Nanobody variants against the lipoyl-binding domain of Rickettsia felis dihydrolipoyllysine-residue succinyltransferase

The target was the lipoyl-binding domain of the dihydrolipoyllysine-residue succinyltransferase component of the Rickettsia felis 2-oxoglutarate dehydrogenase complex.

Target sequence: SVKIIVPSLGESVTEATIAKWYKKEGDPVKTDELLLEIETEKVTLEVNAPCDGTIGKISKTDGANVAVGEEIGEIN

Starting nanobody, numbered sequentially along the chain: QVQLVESGGGLVQAGGSLRLSCAASGSLSSYATRGWYRQAPGKQRELVAAIISYPFKAYADSVKGRFTLSRDNAKNTVYLQMNSLKPEDTAVYYCNVKDLREYWGQGTQVTVSS

Backbone model:
Amino acid sequence: SVKIIVPSLGESVTEATIAKWYKKEGDPVKTDELLLEIETEKVTLEVNAPCDGTIGKISKTDGANVAVGEEIGEIN
Amino acid sequence: QVQLVESGGGLVQAGGSLRLSCAASGSLSSYATRGWYRQAPGKQRELVAAIISYPFKAYADSVKGRFTLSRDNAKNTVYLQMNSLKPEDTAVYYCNVKDLREYWGQGTQVTVSS
């Protein structure tokens, strides 16, 4: 499986929040398909599928606070 | 050594569109962050959009939904499609690459008239 991990955005990112998942556990996905958005202080991250697969465990759902390096989901 | 070549700026009326291009000469790591910053007169340079360790894309909240960052790996080029432009988008736009070293383009003026 491929884990989805919150990336470093540089020096000033201290808080991030899951804004919206566009997929559910078990959904099929294709490479580059939009999976979710994460909001920070000044920017929004779009997270796309890095590969074809199926959404596995979603570790952080809409509204959850997340930190750099934290696992938020996976693709099987 | 990496060199960045920007193109696509200009004058456009509010509501219009422009597409910026930034071609890189030389090799970049797969970890490189590639994107665009902008600076309006009297303001600090701010992030507009960047690809961060593919497949993550960051957008400033002020441009989300209006600007789209994309890449063409075969041409080693990133693009910024700017739609629904507003006068407040007026600024010099700079291509930026962060790899082992940081590289900047020369800047291209985007002016949005009302």
């Amino acid at each position: 499986s491929v884990k989805i991990i919150v990336p470093s955005l540089g020096e000033s990112v201290t808080e991030a929040t899951i804004a919206k998942w566009y997929k559910k556990e078990g959904d099929p996905v294709k490479t580059d398909e939009l999976l979710l958005e994460i909001e920070t202080e000044k920017v929004t991250l779009e997270v796309n599928a890095p590969c074809d697969g199926t959404i596995g465990k979603i570790s952080k759902t809409d509204g959850a606070n997340v930190a750099v390096g934290e696992e938020i989901g996976e693709i099987n | 050594q990496v060199q960045l070549v920007e193109s696509g700026g200009g004058l456009v009326q509010a509501g219009g569109s422009l597409r910026l291009s930034c071609a890189a000469s030389g090799s970049l790591s797969s970890y490189a962050t590639r994107g665009w910053y902008r600076q309006a007169p009297g303001k600090q340079r701010e992030l507009v959009a960047a690809i961060i360790s593919y497949p993550f894309k960051a957008y400033a909240d002020s441009v989300k939904g209006r600007f789209t960052l994309s890449r063409d790996n075969a041409k080693n080029t990133v693009y910024l499609q700017m739609n629904s432009l507003k006068p407040e988008d007026t600024a010099v736009y700079y291509c930026n690459v962060k790899d082992l070293r940081e590289y900047w383009g020369q800047g291209t003026q985007v002016t949005v008239s009302s």

All structures and outcomes here were computed, and none was measured.

The first variant made P55F and F56H in the binder's CDR2. P55 had rested against target N48 and P50, and F56 against target I5, P7 and V47. Predicted binding was stronger, and both changes were kept. F55 touched T31 and P50 and hydrogen-bonded to N48 through its backbone, probably because it has the amide hydrogen that proline lacks. H56 stayed against P7 and V47 and added a hydrogen bond to the N48 backbone. Either new bond could have helped.

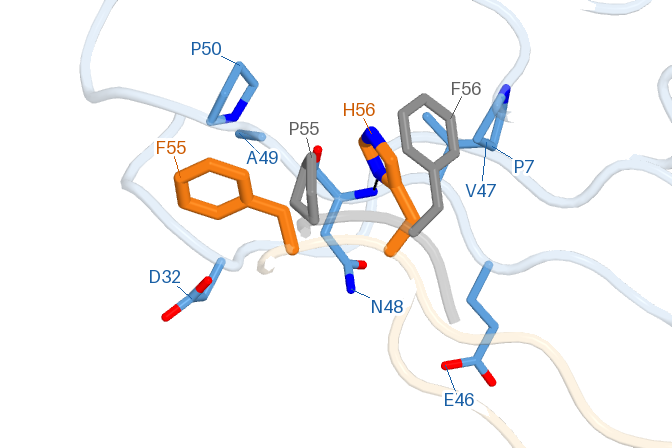
P55F and F56H near target P7, V47, N48 and P50, with old side chains gray, new ones orange and target residues blue. Throughout, dashed lines are the polar contacts of just the one model drawn; the discussion ignores those that don't recur across predictions.

Next came L28I in CDR1 with F55I, H56F and K57I. Binder L28 had no lasting target contact, F55 and H56 were both bonded to target N48, and K57 paired backbones with target E46. The modelled interface deteriorated, and the variant was dropped. I55 and I57 made backbone bonds, but I55 did not reach T31. F56 lay against P7, L45 and V47 without histidine's bond to N48, a plausible part of the cost.

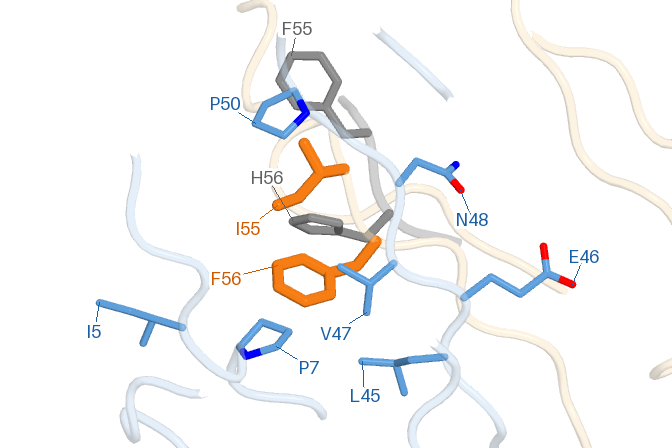
F55I and H56F near target P7, L45, V47 and N48.

I52L and A58P altered two other CDR2 residues: I52, which sat against target L9, and A58, which only grazed target V43, T44 and L45. Predicted binding was much weaker, with no reliable placement of the binder, and neither change was kept. Proline may have distorted the stretch that pairs with the target's strand, though leucine's different branching could also have mattered.

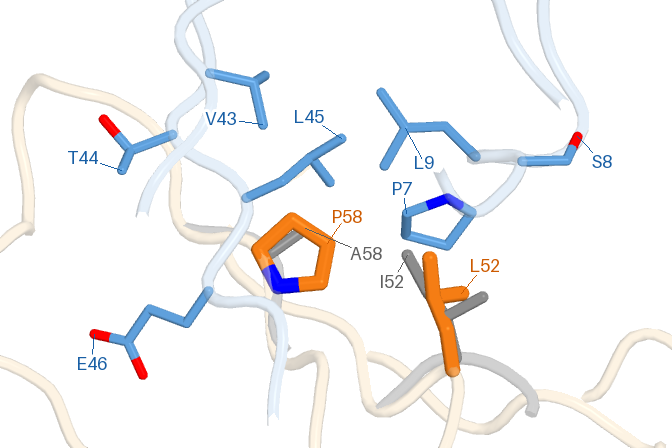
I52L and A58P, overlaid on the earlier design's pose, near target L9 and V43 to L45.

Another variant paired F55Y with A58E, replacing the ring against target T31 and P50 and the alanine beside the target's strand. The modelled interface deteriorated sharply, leaving no trustworthy pose, and the pair was discarded. Glutamate may have been too large or too polar for the nonpolar surroundings of target V43 and L45.

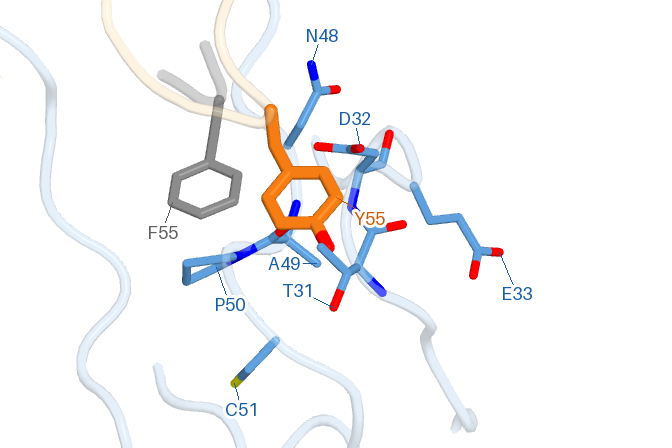
F55Y, overlaid on the earlier design's pose, near target T31, D32 and P50.

A58T was then tried with Y59F. Beside the lightly touching A58, binder Y59 had paired backbones with target T44 and leaned on E46. The result was far weaker predicted binding and an uncertain pose, so the best design so far stood. Phenylalanine can make the same backbone bond as tyrosine, which cast suspicion on the branched threonine without isolating it.

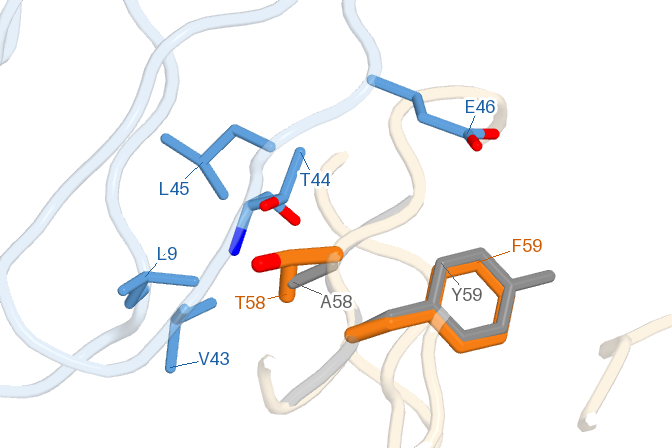
A58T and Y59F, overlaid on the earlier design's pose, near target V43 to E46.

F55W and A58W put tryptophans at the binder's contact with target T31 and P50 and at its slight contact with V43 to L45. The modelled interface deteriorated greatly, and both were rejected. No dependable complex emerged, perhaps because there was too little room for so large a ring at 58.

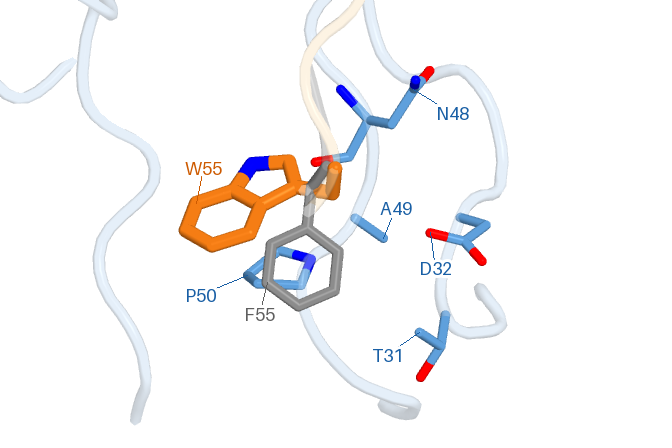
F55W, overlaid on the earlier design's pose, near target T31, N48 and P50.

The next variant combined I52Y, F55L, A58G and Y59F, at residues that had touched target L9, P50, V43 and T44, respectively. Predicted binding became much weaker, the pose was unresolved, and the set was abandoned. Tyrosine may have crowded L9, or glycine may have loosened the binder's strand. Since glycine adds no bulk, crowding at 58 could not explain this result.

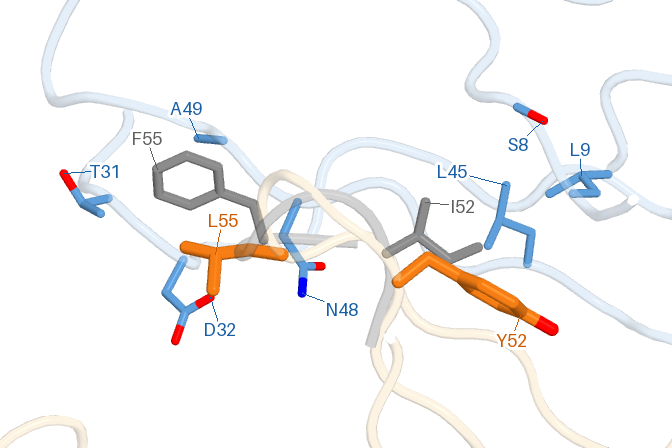
I52Y and F55L near target L9, D32, L45 and N48.

A32S in CDR1 was combined with S53L, F55L and Y59L. Binder A32 and S53 had no persistent target contact, while F55 lay on target T31 and P50 and Y59 on E46. The modelled interface improved, and this became the best design so far. L53 reached P7, and L55 fitted against target D32, N48, A49 and P50. The backbone bonds at 55 and 59 survived, and S32 stayed off the target. The added packing was a likely reason, though no single change could be credited.

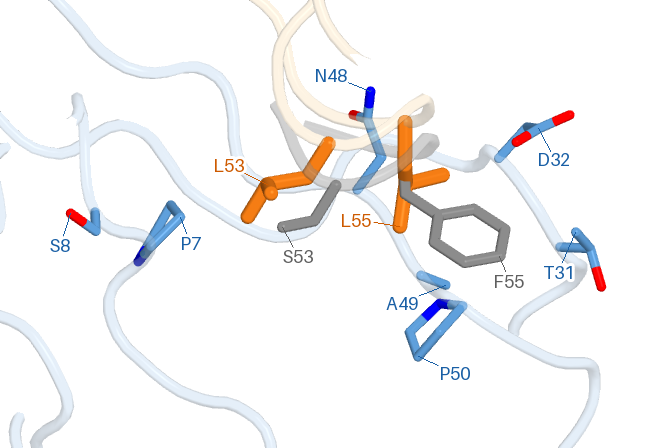
S53L and F55L near target P7, D32 and N48 to P50.

I52V and H56F followed, replacing the isoleucine on target L9 and the histidine bonded to the target's N48 backbone. Predicted binding was far weaker, and neither was retained. V52 touched P7 and L9, and F56 touched P7, L45 and V47, but the histidine's bond was gone. Binder L55 also lost its contacts with D32 and N48, suggesting that H56 had helped hold the loop tip in place.

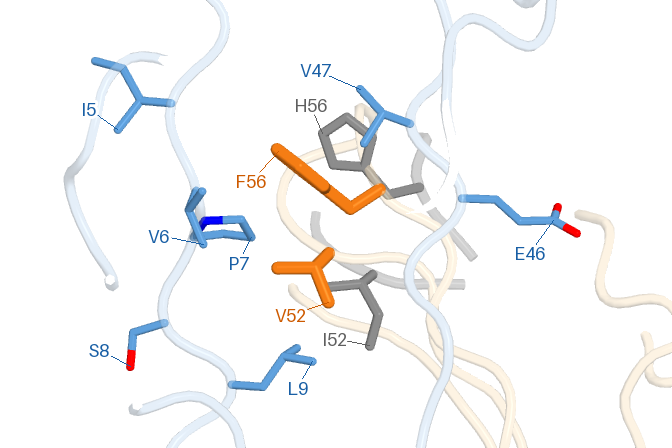
I52V and H56F near target P7, L9 and V47.

R34I and K57I each removed a positive charge from the binder. R34, in CDR1, had no regular target contact, whereas K57 paired backbones with target E46 and lay against it. With these the modelled interface improved, and both were carried forward. I57 preserved both contacts, and I34 did not engage the target. Binder D61 was no longer close to the like-charged target E39, which may have helped, but the contacts at the changed positions offered no explanation.

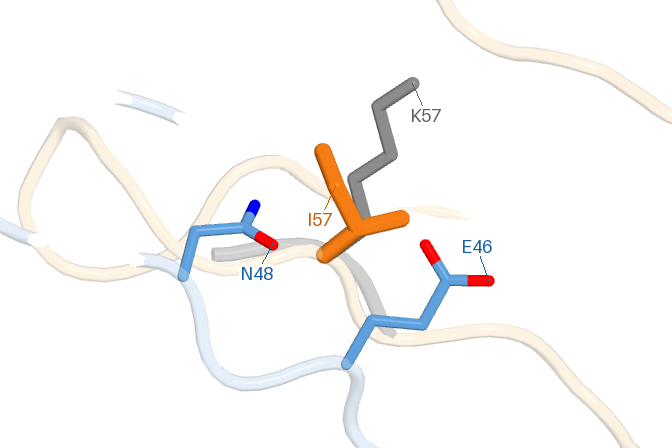
K57I near target E46 and N48.

L55Y and H56Q changed the two binder residues bonded to target N48, which also covered P50 and P7, respectively. Much weaker predicted binding followed, without a credible pose, and the variant was set aside. Glutamine can form hydrogen bonds but may not have matched the flat histidine ring against P7 and V47. The tyrosine could equally have been responsible.

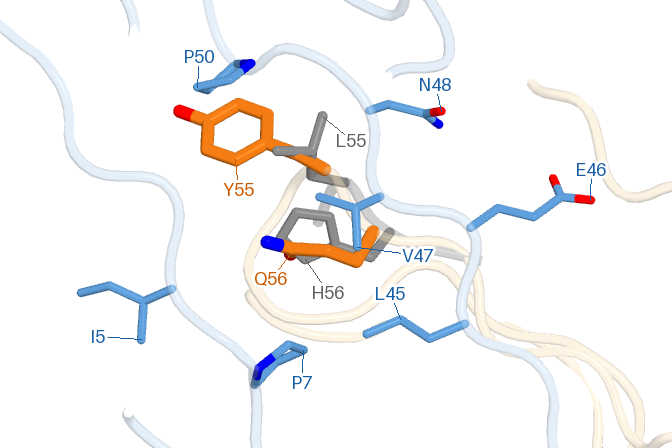
L55Y and H56Q near target P7, V47, N48 and P50.

L53P, I57T, A58W and L59K were made together. Binder L53 by now only brushed target P7, A58 lightly touched L9 and V43 to L45, and I57 and L59 paired backbones with E46 and T44. The modelled interface deteriorated severely, and none was adopted. With no convincing pose to inspect, a proline in the loop and a tryptophan at 58 were both plausible causes.

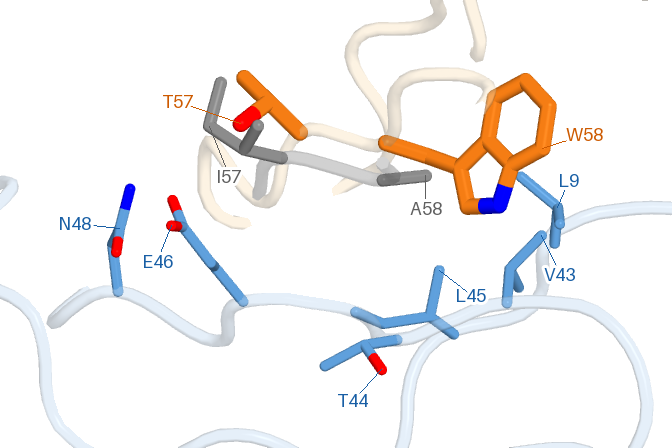
I57T and A58W near target L9 and V43 to E46.

Three of those positions were revisited with L53R, A58S and L59M, alongside L55V, which shortened the leucine lying on target D32 and N48 to P50. Predicted binding was again far weaker, no pose was well supported, and the changes were dropped. Even serine may have been a poor substitute for alanine near nonpolar target residues, though any of the four could have contributed.

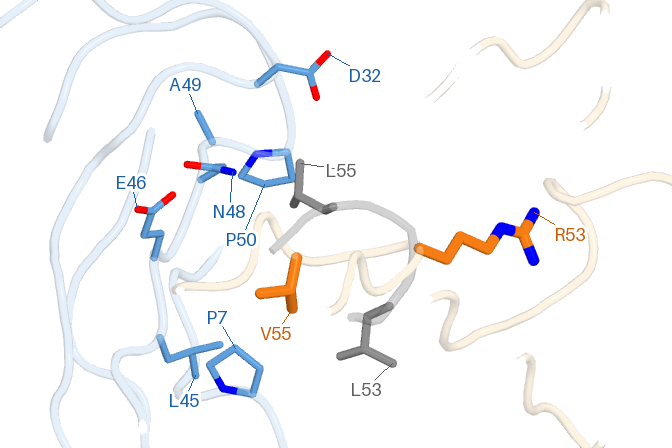
L53R and L55V, overlaid on the earlier design's pose, near target P7, D32 and P50.

L55R and I57K placed positive charges where the binder had touched target D32 and E46. Predicted binding was essentially unchanged, so the best design so far remained in place. R55 formed a salt bridge with D32 and kept the N48 bond and P50 contact, and K57 matched isoleucine's contacts. Binder K64 lost touch with T44. The salt bridge may have been too exposed to add much, or the two changes may have offset each other.

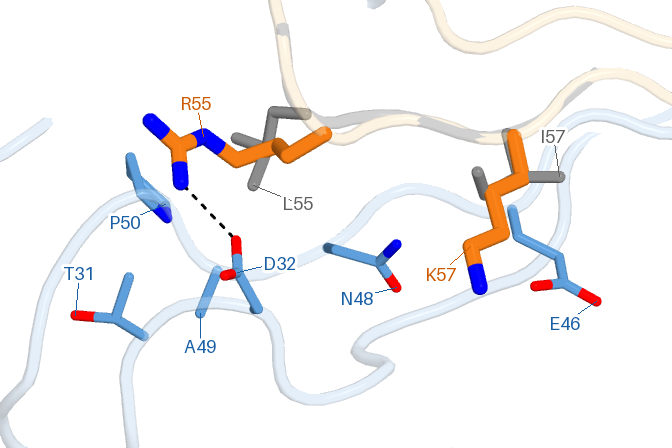
L55R and I57K near target D32, E46 and N48.

I52P, L53F, L55Q and I57Y came next, at residues that had met target L9, P7, P50 and E46, respectively. The modelled interface deteriorated markedly and the binder could not be placed with confidence, so all four were left behind. Proline at 52 might have disturbed the start of the loop, but the cause could not be singled out.

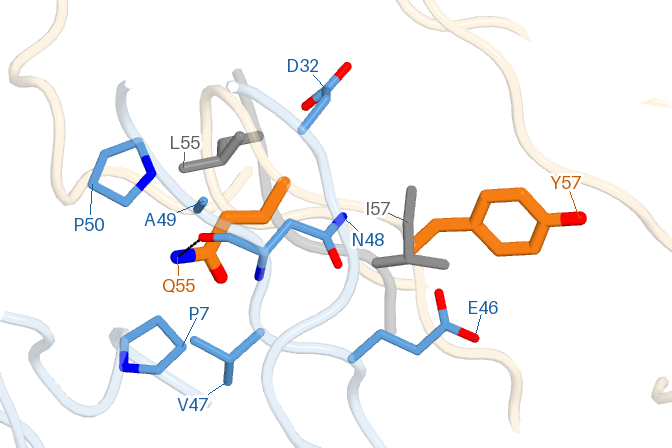
L55Q and I57Y near target D32, E46, N48 and P50.

L55N and A58I replaced the leucine on target D32 and N48 to P50 and the alanine skimming L9 and V43 to L45. Predicted binding was much weaker, and the pair was not kept. N55 hydrogen-bonded to D32, N48 and the A49 backbone, and binder K64 gained a salt bridge with E39. However, N55 lost leucine's packing, and I58 met V43 while binder L47 lost it. The new polar contacts apparently did not make up for the altered packing.

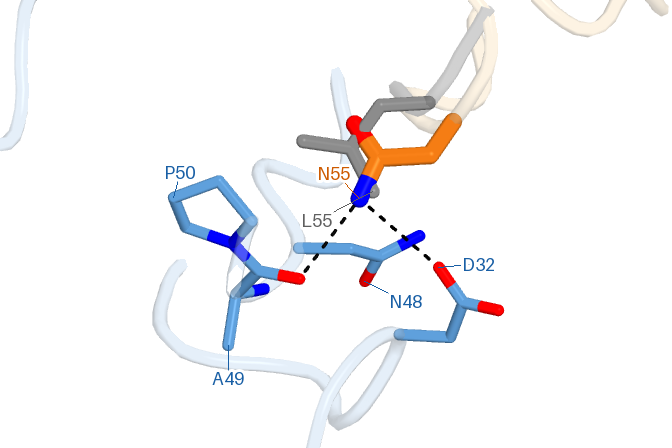
L55N near target D32, N48, A49 and P50.

L53M and I57Y changed the leucine brushing target P7 and the isoleucine on target E46. Predicted binding was stronger, and both were kept. M53 made no lasting contact, and Y57 retained the backbone bond and packing with E46. Elsewhere, binder L47 gained contact with L9, I52 with P7 and H56 with N48, while L55 lost D32 and K64 lost T44. The benefit may have come from the binder settling closer to the target's P7 to L9 loop.

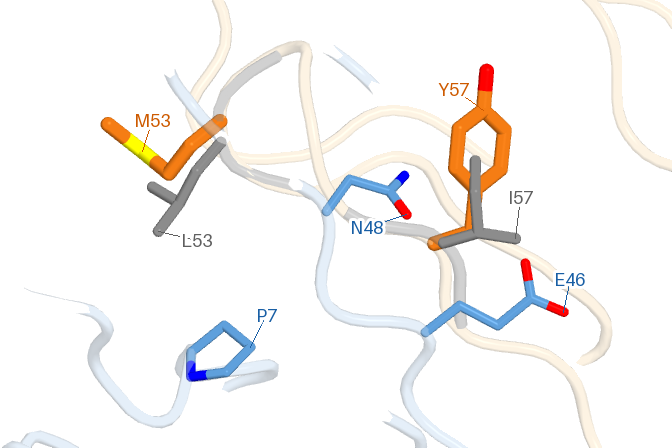
L53M and I57Y near target P7, E46 and N48.

That variant was the best overall, carrying A32S, R34I, S53M, P55L, F56H, K57Y and Y59L. Its predicted binding was far stronger than that of the starting nanobody, and its interface was modelled with confidence.

Final sequence: QVQLVESGGGLVQAGGSLRLSCAASGSLSSYSTIGWYRQAPGKQRELVAAIIMYLHYALADSVKGRFTLSRDNAKNTVYLQMNSLKPEDTAVYYCNVKDLREYWGQGTQVTVSS

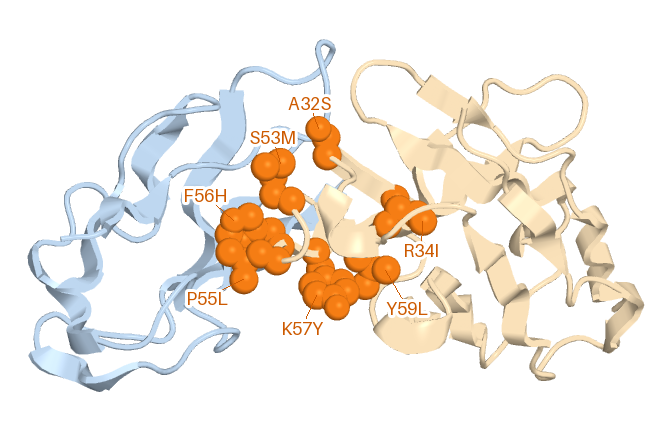
The final complex, with the target pale blue, the binder pale orange and side chains that differ from the start as orange spheres.

The predictions favored a binder running along the target's K42 to N48 stretch, with backbone bonds from binder 57, 59 and 61 to E46, T44 and K42. Position 57 accepted lysine, isoleucine or tyrosine, and 59 tyrosine or leucine. At the loop tip, they favored leucine at 55 against N48 to P50, with arginine a possible alternative, and histidine at 56 to cover P7 and V47 while bonding to N48. Nonpolar L47 and I52 covered target L9, and the framework added bonds from D61 to T44 and a salt bridge from K64 to E37.

The predictions argued against replacing I52, H56 or A58. Every variant that did so had weaker predicted binding, far weaker for 52 and 58, although each also carried other changes. Extra polar contacts with target D32 brought no net gain in the variants that made them.